# Mutations in a minibinder designed against a Nudix hydrolase domain-containing protein

The target was a Nudix hydrolase domain-containing protein from Candidatus Daviesbacteria.

Target sequence: MNLKRLPFEEFKSIYSKVPRLCVDLIVQKDNGIVLIKRAIEPSLGKWHFPGGTVLLGESLEDTIHRIAKEELNIKVSIEKLLGYMEFFKTGIKSFGNEASGESVSIAFLTHYQGGKMQGGVQGHELEIFNAIPEGMVEEQAIFLKNTLGFKGL

Starting binder sequence: GDEEEEEEIFEEMREYLIYIKGKLEQALEKGFIDKEQFKELFKVIVKRINRYIIRILKEMGSPSAEKLEEIVKNN

The two are predicted to dock like this:
Amino acid sequence: MNLKRLPFEEFKSIYSKVPRLCVDLIVQKDNGIVLIKRAIEPSLGKWHFPGGTVLLGESLEDTIHRIAKEELNIKVSIEKLLGYMEFFKTGIKSFGNEASGESVSIAFLTHYQGGKMQGGVQGHELEIFNAIPEGMVEEQAIFLKNTLGFKGL
Amino acid sequence: GDEEEEEEIFEEMREYLIYIKGKLEQALEKGFIDKEQFKELFKVIVKRINRYIIRILKEMGSPSAEKLEEIVKNN
């Protein structure tokens, strides 16, 4: 599939007017889930789900497999949708001095199916957790607690 | 004028909703979501889009902002 990211100015123009549709993966492996640690701002040093924006021309399934490959270098099987999260203006300045608008992220339960797990191109630190780690993105920590019964460390 | 800008905003919103609905319909067809999840997700996205439109209309000083707020509140 020939998926292409939008040029930055077009992306900014669109997402200043409408919420982004995103996907987050809850990747089960070794009795826990895989989280990645932000290596760059925003949210430097916080643990979060592998995730990203649904690109033009992608189905939700396409997005899930792309994120698994890009963020973790793995293959996954898709079990089910677990729910969604809403992200309001987070203070992220990915568009210069203008924060992007809101997003809705659809969270899918997935299972590791192979591949040499590693933190993608940006070298994100990754780890498997069976409890909510210290310094996790707040909305996602709440999601884990409410949907999978995770407890704090 | 302002009416032309408002019509453009609503047209962009309509196009985006059709695009998102298509993504959700594909997921429903493939069995990754069920009908209740489809309805809930679409409703959430519509709610977020309406909040964006209301914000833009308020920044323009448009009286349409208050009308849309009433419609959304009564939803």

All structures were computer models, and every effect on binding was predicted from them rather than measured.

## The binder's loop and second helix

The first candidate, I33R in the binder's loop, was disfavored by the calculation relative to the starting design, which remained the baseline. I33 had rested against target L81, whereas the arginine variant could not be placed on the target with confidence. A long, charged side chain was probably a poor partner for this nonpolar strand residue.

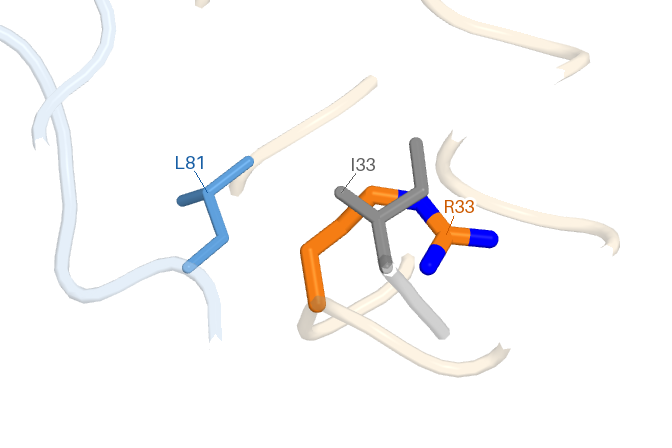
Binder mutation I33R beside target L81, with the old side chain in gray, the new one in orange and the target residue in blue. These views use one predicted model apiece and draw its polar contacts as dashes; the text counts only contacts that most of the models share.

The calculation favored I49V, in the second helix, and this candidate became the baseline. Valine kept the contact that isoleucine had made with target P19, and the neighboring binder residue R48 gained a hydrogen bond to the backbone of target S103. Removing one carbon may have let the helix settle more comfortably against the proline.

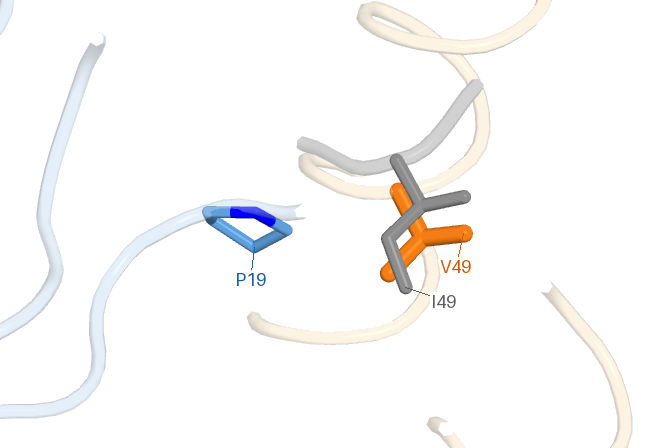
Binder mutation I49V with target P19.

I56T, farther along the same helix, was also favored and was carried forward with I49V. Neither isoleucine nor threonine touched the target consistently, so any benefit was presumably indirect. Binder E12 and Y16 gained contact with target I14, while binder E15 came close to the like-charged target E10. Binder K23 lost contact with target V54, and the recently gained hydrogen bond from binder R48 disappeared. These mixed changes offered no clear explanation.

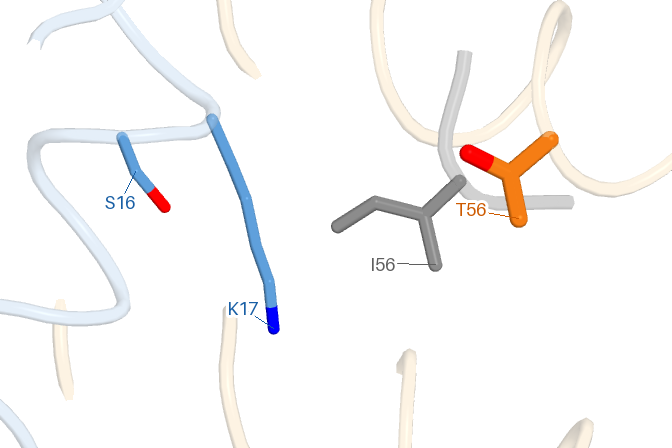
Binder mutation I56T with target S16 and K17.

## The first helix and the surface facing the target's strands

M13Q, in the first helix, was neither favored nor disfavored, and the baseline was kept. Methionine had only grazed target I14 and V18, whereas glutamine formed a hydrogen bond to the backbone of target K17. Elsewhere, binder Y16 and V49 gained contact with target P19, and binder K23 with target V54, but binder E12 and Y16 drew away from target I14. The gains and losses appeared to cancel.

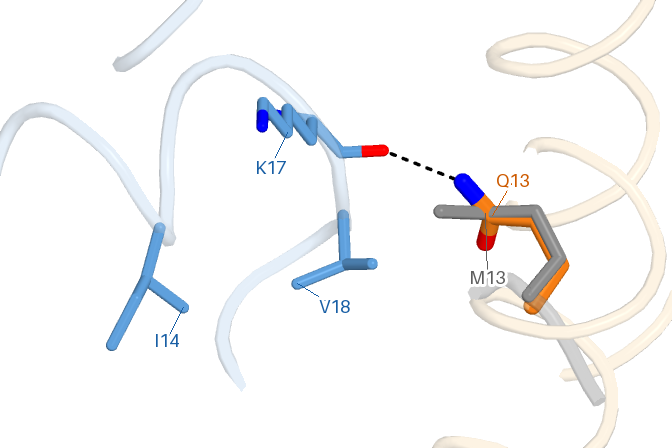
Binder mutation M13Q with target I14, K17 and V18.

In the second helix, V44L was strongly disfavored by the calculation. Leucine lay against the same target residues as valine, Y84, E86 and V104, so the identity of the partners did not explain the result. All of them belong to strands, and the longer side chain may have been difficult to fit between the helix and that relatively rigid surface.

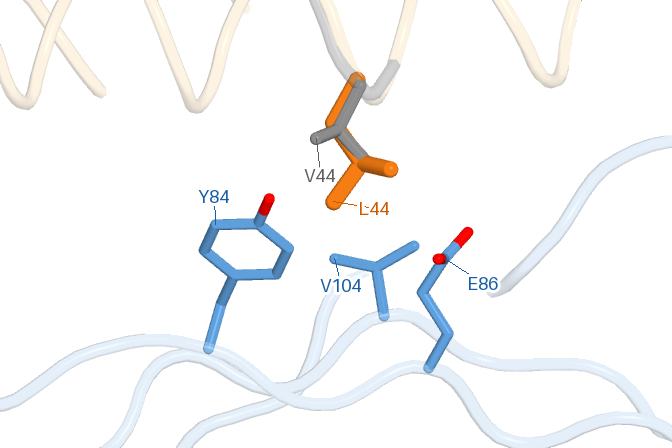
Binder mutation V44L with target Y84, E86 and V104.

The calculation also strongly disfavored A27F, in the first helix. Alanine had made only marginal contact with target L60, and phenylalanine yielded no reliable model of the complex. The light contact of a methyl group need not imply spare room, and an aromatic ring here probably crowded the target.

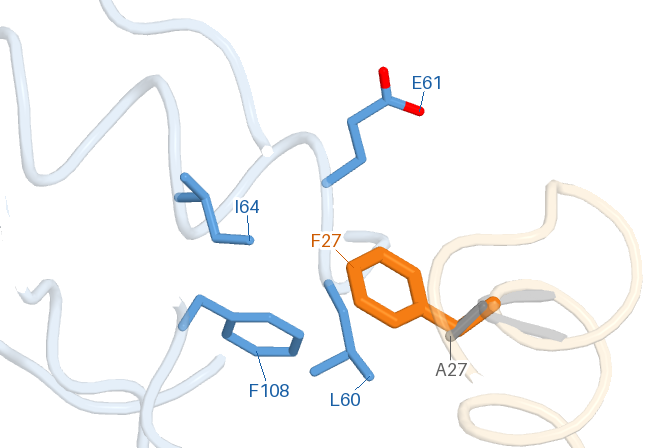
Binder mutation A27F with target L60, E61, I64 and F108.

I18T, also in the first helix, made little difference to the calculation and was not retained. Isoleucine had no persistent target partner, and threonine merely brushed target K4. Binder R51 gained contact with target F88, without evident benefit. Position 18 seemed peripheral enough to accept either a nonpolar or a small polar side chain.

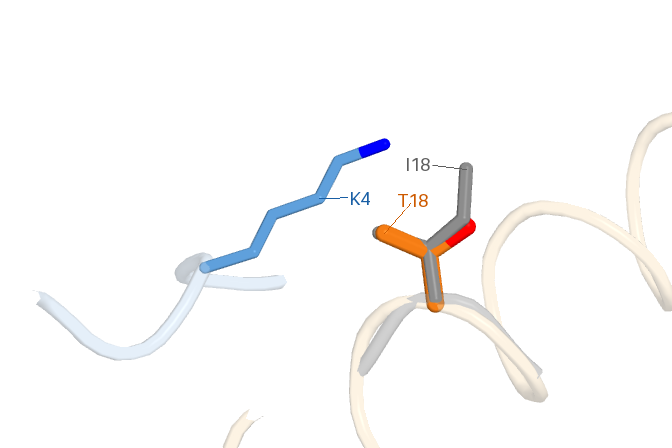
Binder mutation I18T with target K4.

The second-helix candidate V44D was heavily disfavored. Where valine had nestled against target Y84, E86 and V104, aspartate left the binder's placement uncertain. Its carboxylate would probably have had to shed water against a partly nonpolar surface while approaching the negative charge of target E86, and both are energetically costly.

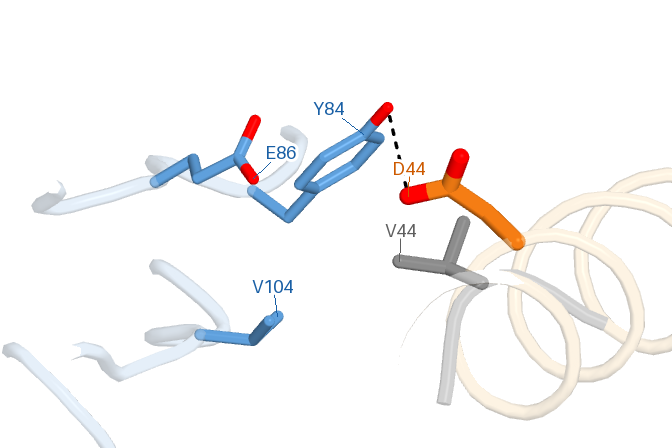
Binder mutation V44D with target Y84, E86 and V104.

V44T was disfavored too, though less severely than leucine or aspartate. Threonine, which resembles valine with a hydroxyl in place of one methyl, stayed against target Y84 and E86 and formed a hydrogen bond to that tyrosine. However, both it and binder I45 lost contact with target V104. The new bond apparently did not compensate, and together the variants suggested that position 44 needed a side chain both compact and nonpolar.

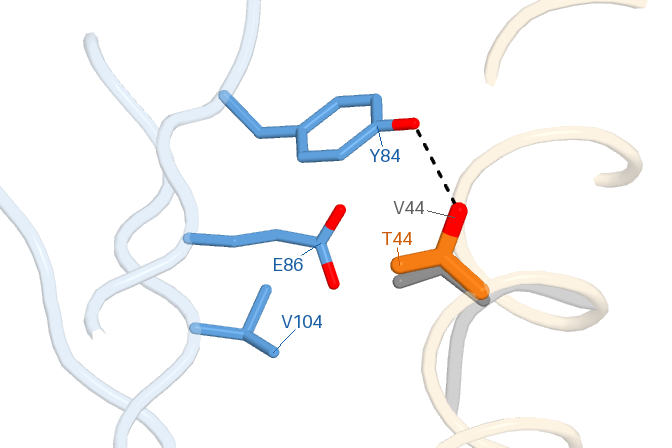
Binder mutation V44T with target Y84, E86 and V104.

## Aromatic and charged contacts along the helices

The calculation disfavored Y52K, in the second helix. Tyrosine had covered target K17 and V18. Lysine still touched target K17 and bonded to its backbone, but no longer reached target V18. Elsewhere, binder E40 gained a hydrogen bond to target Y84, and binder E15 moved away from target E10. These changes seemed insufficient to offset the loss of the broad ring, and placing one lysine beside another may have added repulsion.

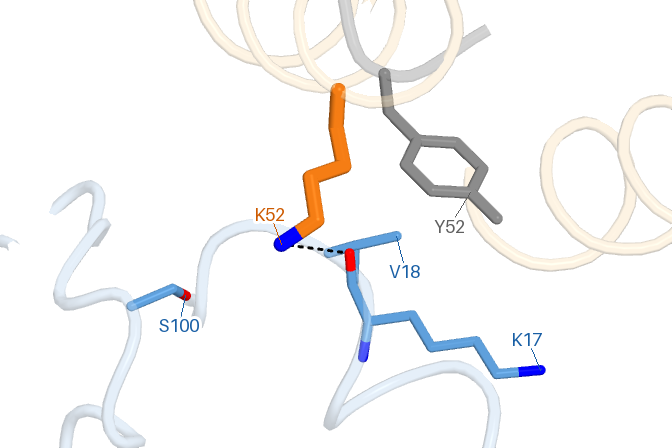
Binder mutation Y52K with target K17, V18 and S100.

Y19F, in the first helix, came out about level with the baseline and was not adopted. Tyrosine had contacted target L6 and F11, and phenylalanine kept only the contact with F11. Since this mutation removed just the hydroxyl, that group appeared to contribute little to predicted binding as long as an aromatic ring remained.

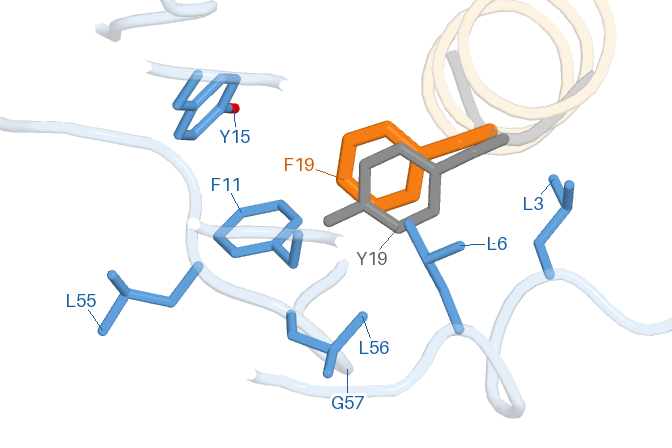
Binder mutation Y19F with target residues including L6, F11, Y15 and L56.

R48F, in the second helix, was disfavored by the calculation. Arginine had lain along target P19 and F88 while forming salt bridges with target E86 and E102. Phenylalanine touched all of these and target V104 as well, but could not pair with the charges. Among other shifts, binder K47 took up a salt bridge with target E86, and binder Y52 lost contact with target V18. Added nonpolar contact was probably a poor exchange for arginine's charge at this acidic patch.

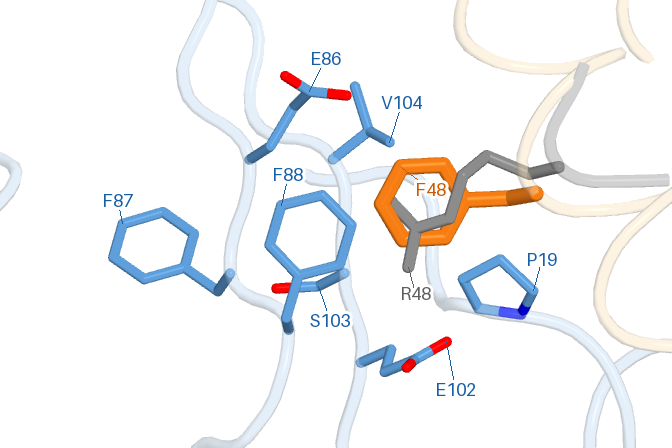
Binder mutation R48F with target residues including P19, E86, F88, E102 and V104.

## The region around the target's S59, L60 and E61

The calculation was essentially indifferent to Q26F, in the first helix, and the baseline stood. Phenylalanine turned glutamine's glancing contact with target S59 into a fuller one, and binder K23 regained contact with target V54. A small polar serine offers a ring little nonpolar surface, which may be why the closer approach brought no advantage.

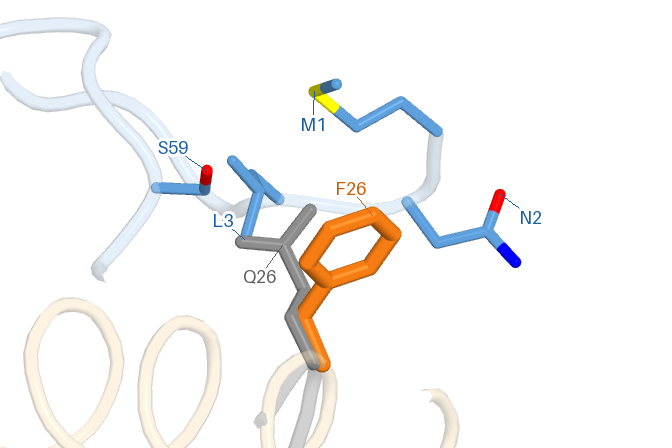
Binder mutation Q26F with target M1, N2, L3 and S59.

The loop mutation F32Y was likewise neutral and was set aside. Both rings lay against target E61 and I78, and both residues made a backbone-to-backbone hydrogen bond with target L81. Tyrosine added a hydrogen bond to target E61. Such a bond competes with hydration of both partners, so its net value may have been small.

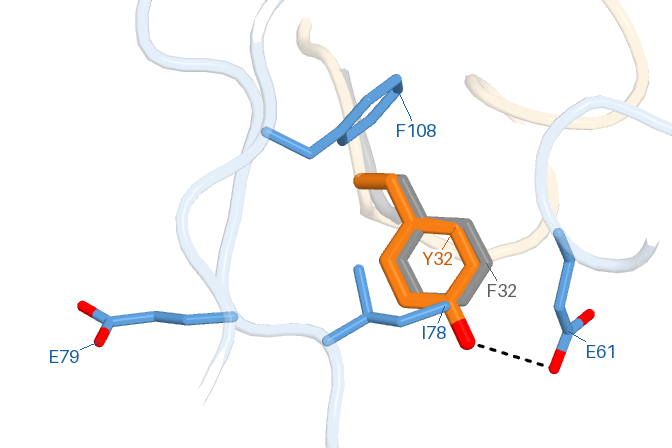
Binder mutation F32Y with target E61, I78, E79 and F108.

A27W, in the first helix, was strongly disfavored by the calculation. Alanine had only skimmed target L60, and with tryptophan no dependable binding arrangement emerged. This matched the phenylalanine result and supported the inference that the helix passed too close to the target here to admit a large ring.

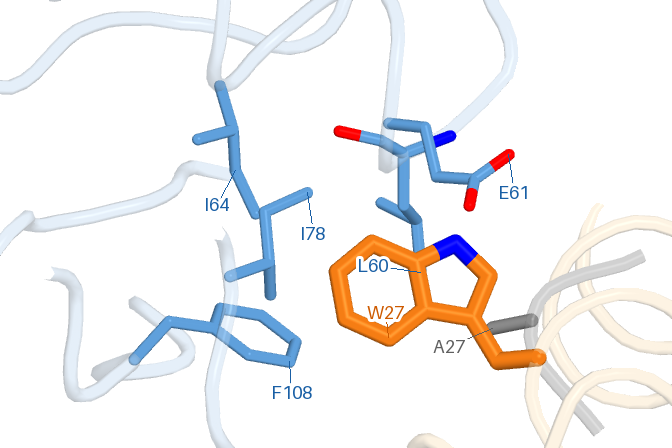
Binder mutation A27W with target L60, E61, I64, I78 and F108.

## Nonpolar surfaces on the target's N-terminal region and strands

The calculation weighed heavily against Y16R, in the first helix. Tyrosine had sat among target I14, Y15 and V18 and formed a hydrogen bond to the backbone of target P19. With arginine, the complex could not be modelled convincingly. Although arginine can donate hydrogen bonds, it probably could not replace the ring's fit, and it brought a charge into largely nonpolar surroundings.

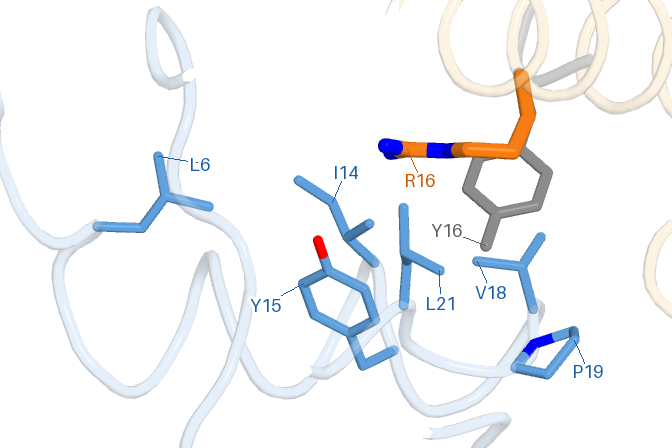
Binder mutation Y16R with target residues including I14, Y15, V18 and P19.

In the loop, I33H was strongly disfavored. Histidine preserved isoleucine's contact with target L81, but farther away binder E12 lost contact with target I14, and binder Y19 with target F11, while binder R48 regained its hydrogen bond to the backbone of target S103. The local contacts did not account for so large an effect. Taken with I33R, the result suggested a preference for an aliphatic side chain over a polar one.

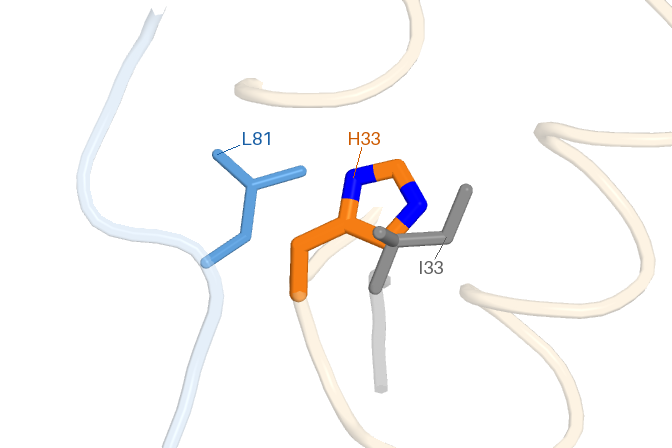
Binder mutation I33H with target L81.

L41M, in the second helix, was also disfavored by a wide margin. Leucine had fitted against target Y84 and I106, whereas the methionine variant had no well-defined position on the target. Both residues are nonpolar and similar in size, so the site may have depended on leucine's branched shape, which a linear, more flexible side chain would not reproduce.

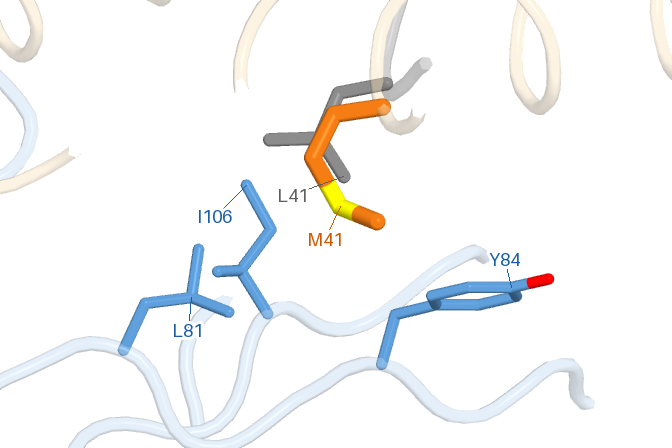
Binder mutation L41M with target L81, Y84 and I106.

Y19W, in the first helix, was strongly favored by the calculation and became the baseline. Tryptophan kept tyrosine's contacts with target L6 and F11, extended to target L21, V54 and L56, and formed a hydrogen bond to the backbone of that L56. Binder I45 lost contact with target V104, evidently at a tolerable cost. The larger indole probably filled a nonpolar hollow that tyrosine and phenylalanine had left partly empty, with its ring NH available to the target's backbone.

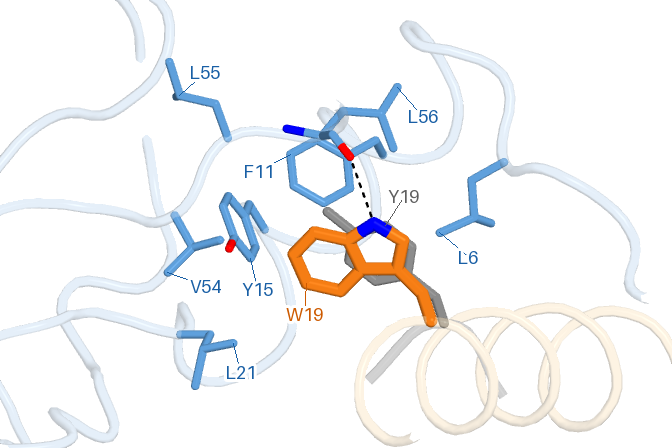
Binder mutation Y19W with target residues including L6, F11, L21, V54 and L56.

## The whole interface

The best design overall combined I49V, I56T and Y19W. The calculation strongly favored it over the starting design, and its interface was predicted with confidence.

Final binder sequence: GDEEEEEEIFEEMREYLIWIKGKLEQALEKGFIDKEQFKELFKVIVKRVNRYIIRTLKEMGSPSAEKLEEIVKNN

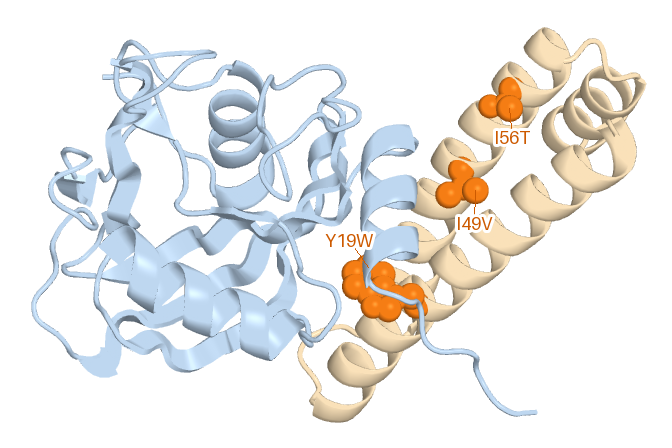
The final complex, with the target in pale blue, the binder in pale orange and the side chains that differ from the start as orange spheres.

On the binder's first helix, the predictions favored aromatic anchors: tryptophan at position 19, spanning the target's nonpolar surface from L6 and F11 to V54 and L56, and tyrosine at position 16, against target I14, Y15 and V18. Each combined close nonpolar contact with a hydrogen bond to the target's backbone. Against the target's strands, they favored branched aliphatic residues, with binder I33 on target L81, binder L41 on target Y84 and I106, and binder V44 on target Y84, E86 and V104. Farther along the second helix, they favored arginine at 48 to pair with target E86 and E102, valine over isoleucine at 49, and tyrosine at 52 beside target K17 and V18. Threonine was preferred at 56 for no clear structural reason.

The predictions argued against large rings at binder position 27, polar or charged replacements at 33 and 44, basic residues in place of the tyrosines at 16 and 52, and removal of the charge at 48. Even conservative changes of shape at 41 and 44 were costly. Added hydrogen bonds at 13 and 32 and a ring at 26 made little difference. Overall, the predictions favored side chains matched in size and shape to the target's nonpolar surfaces, with a positive charge kept at its acidic patch.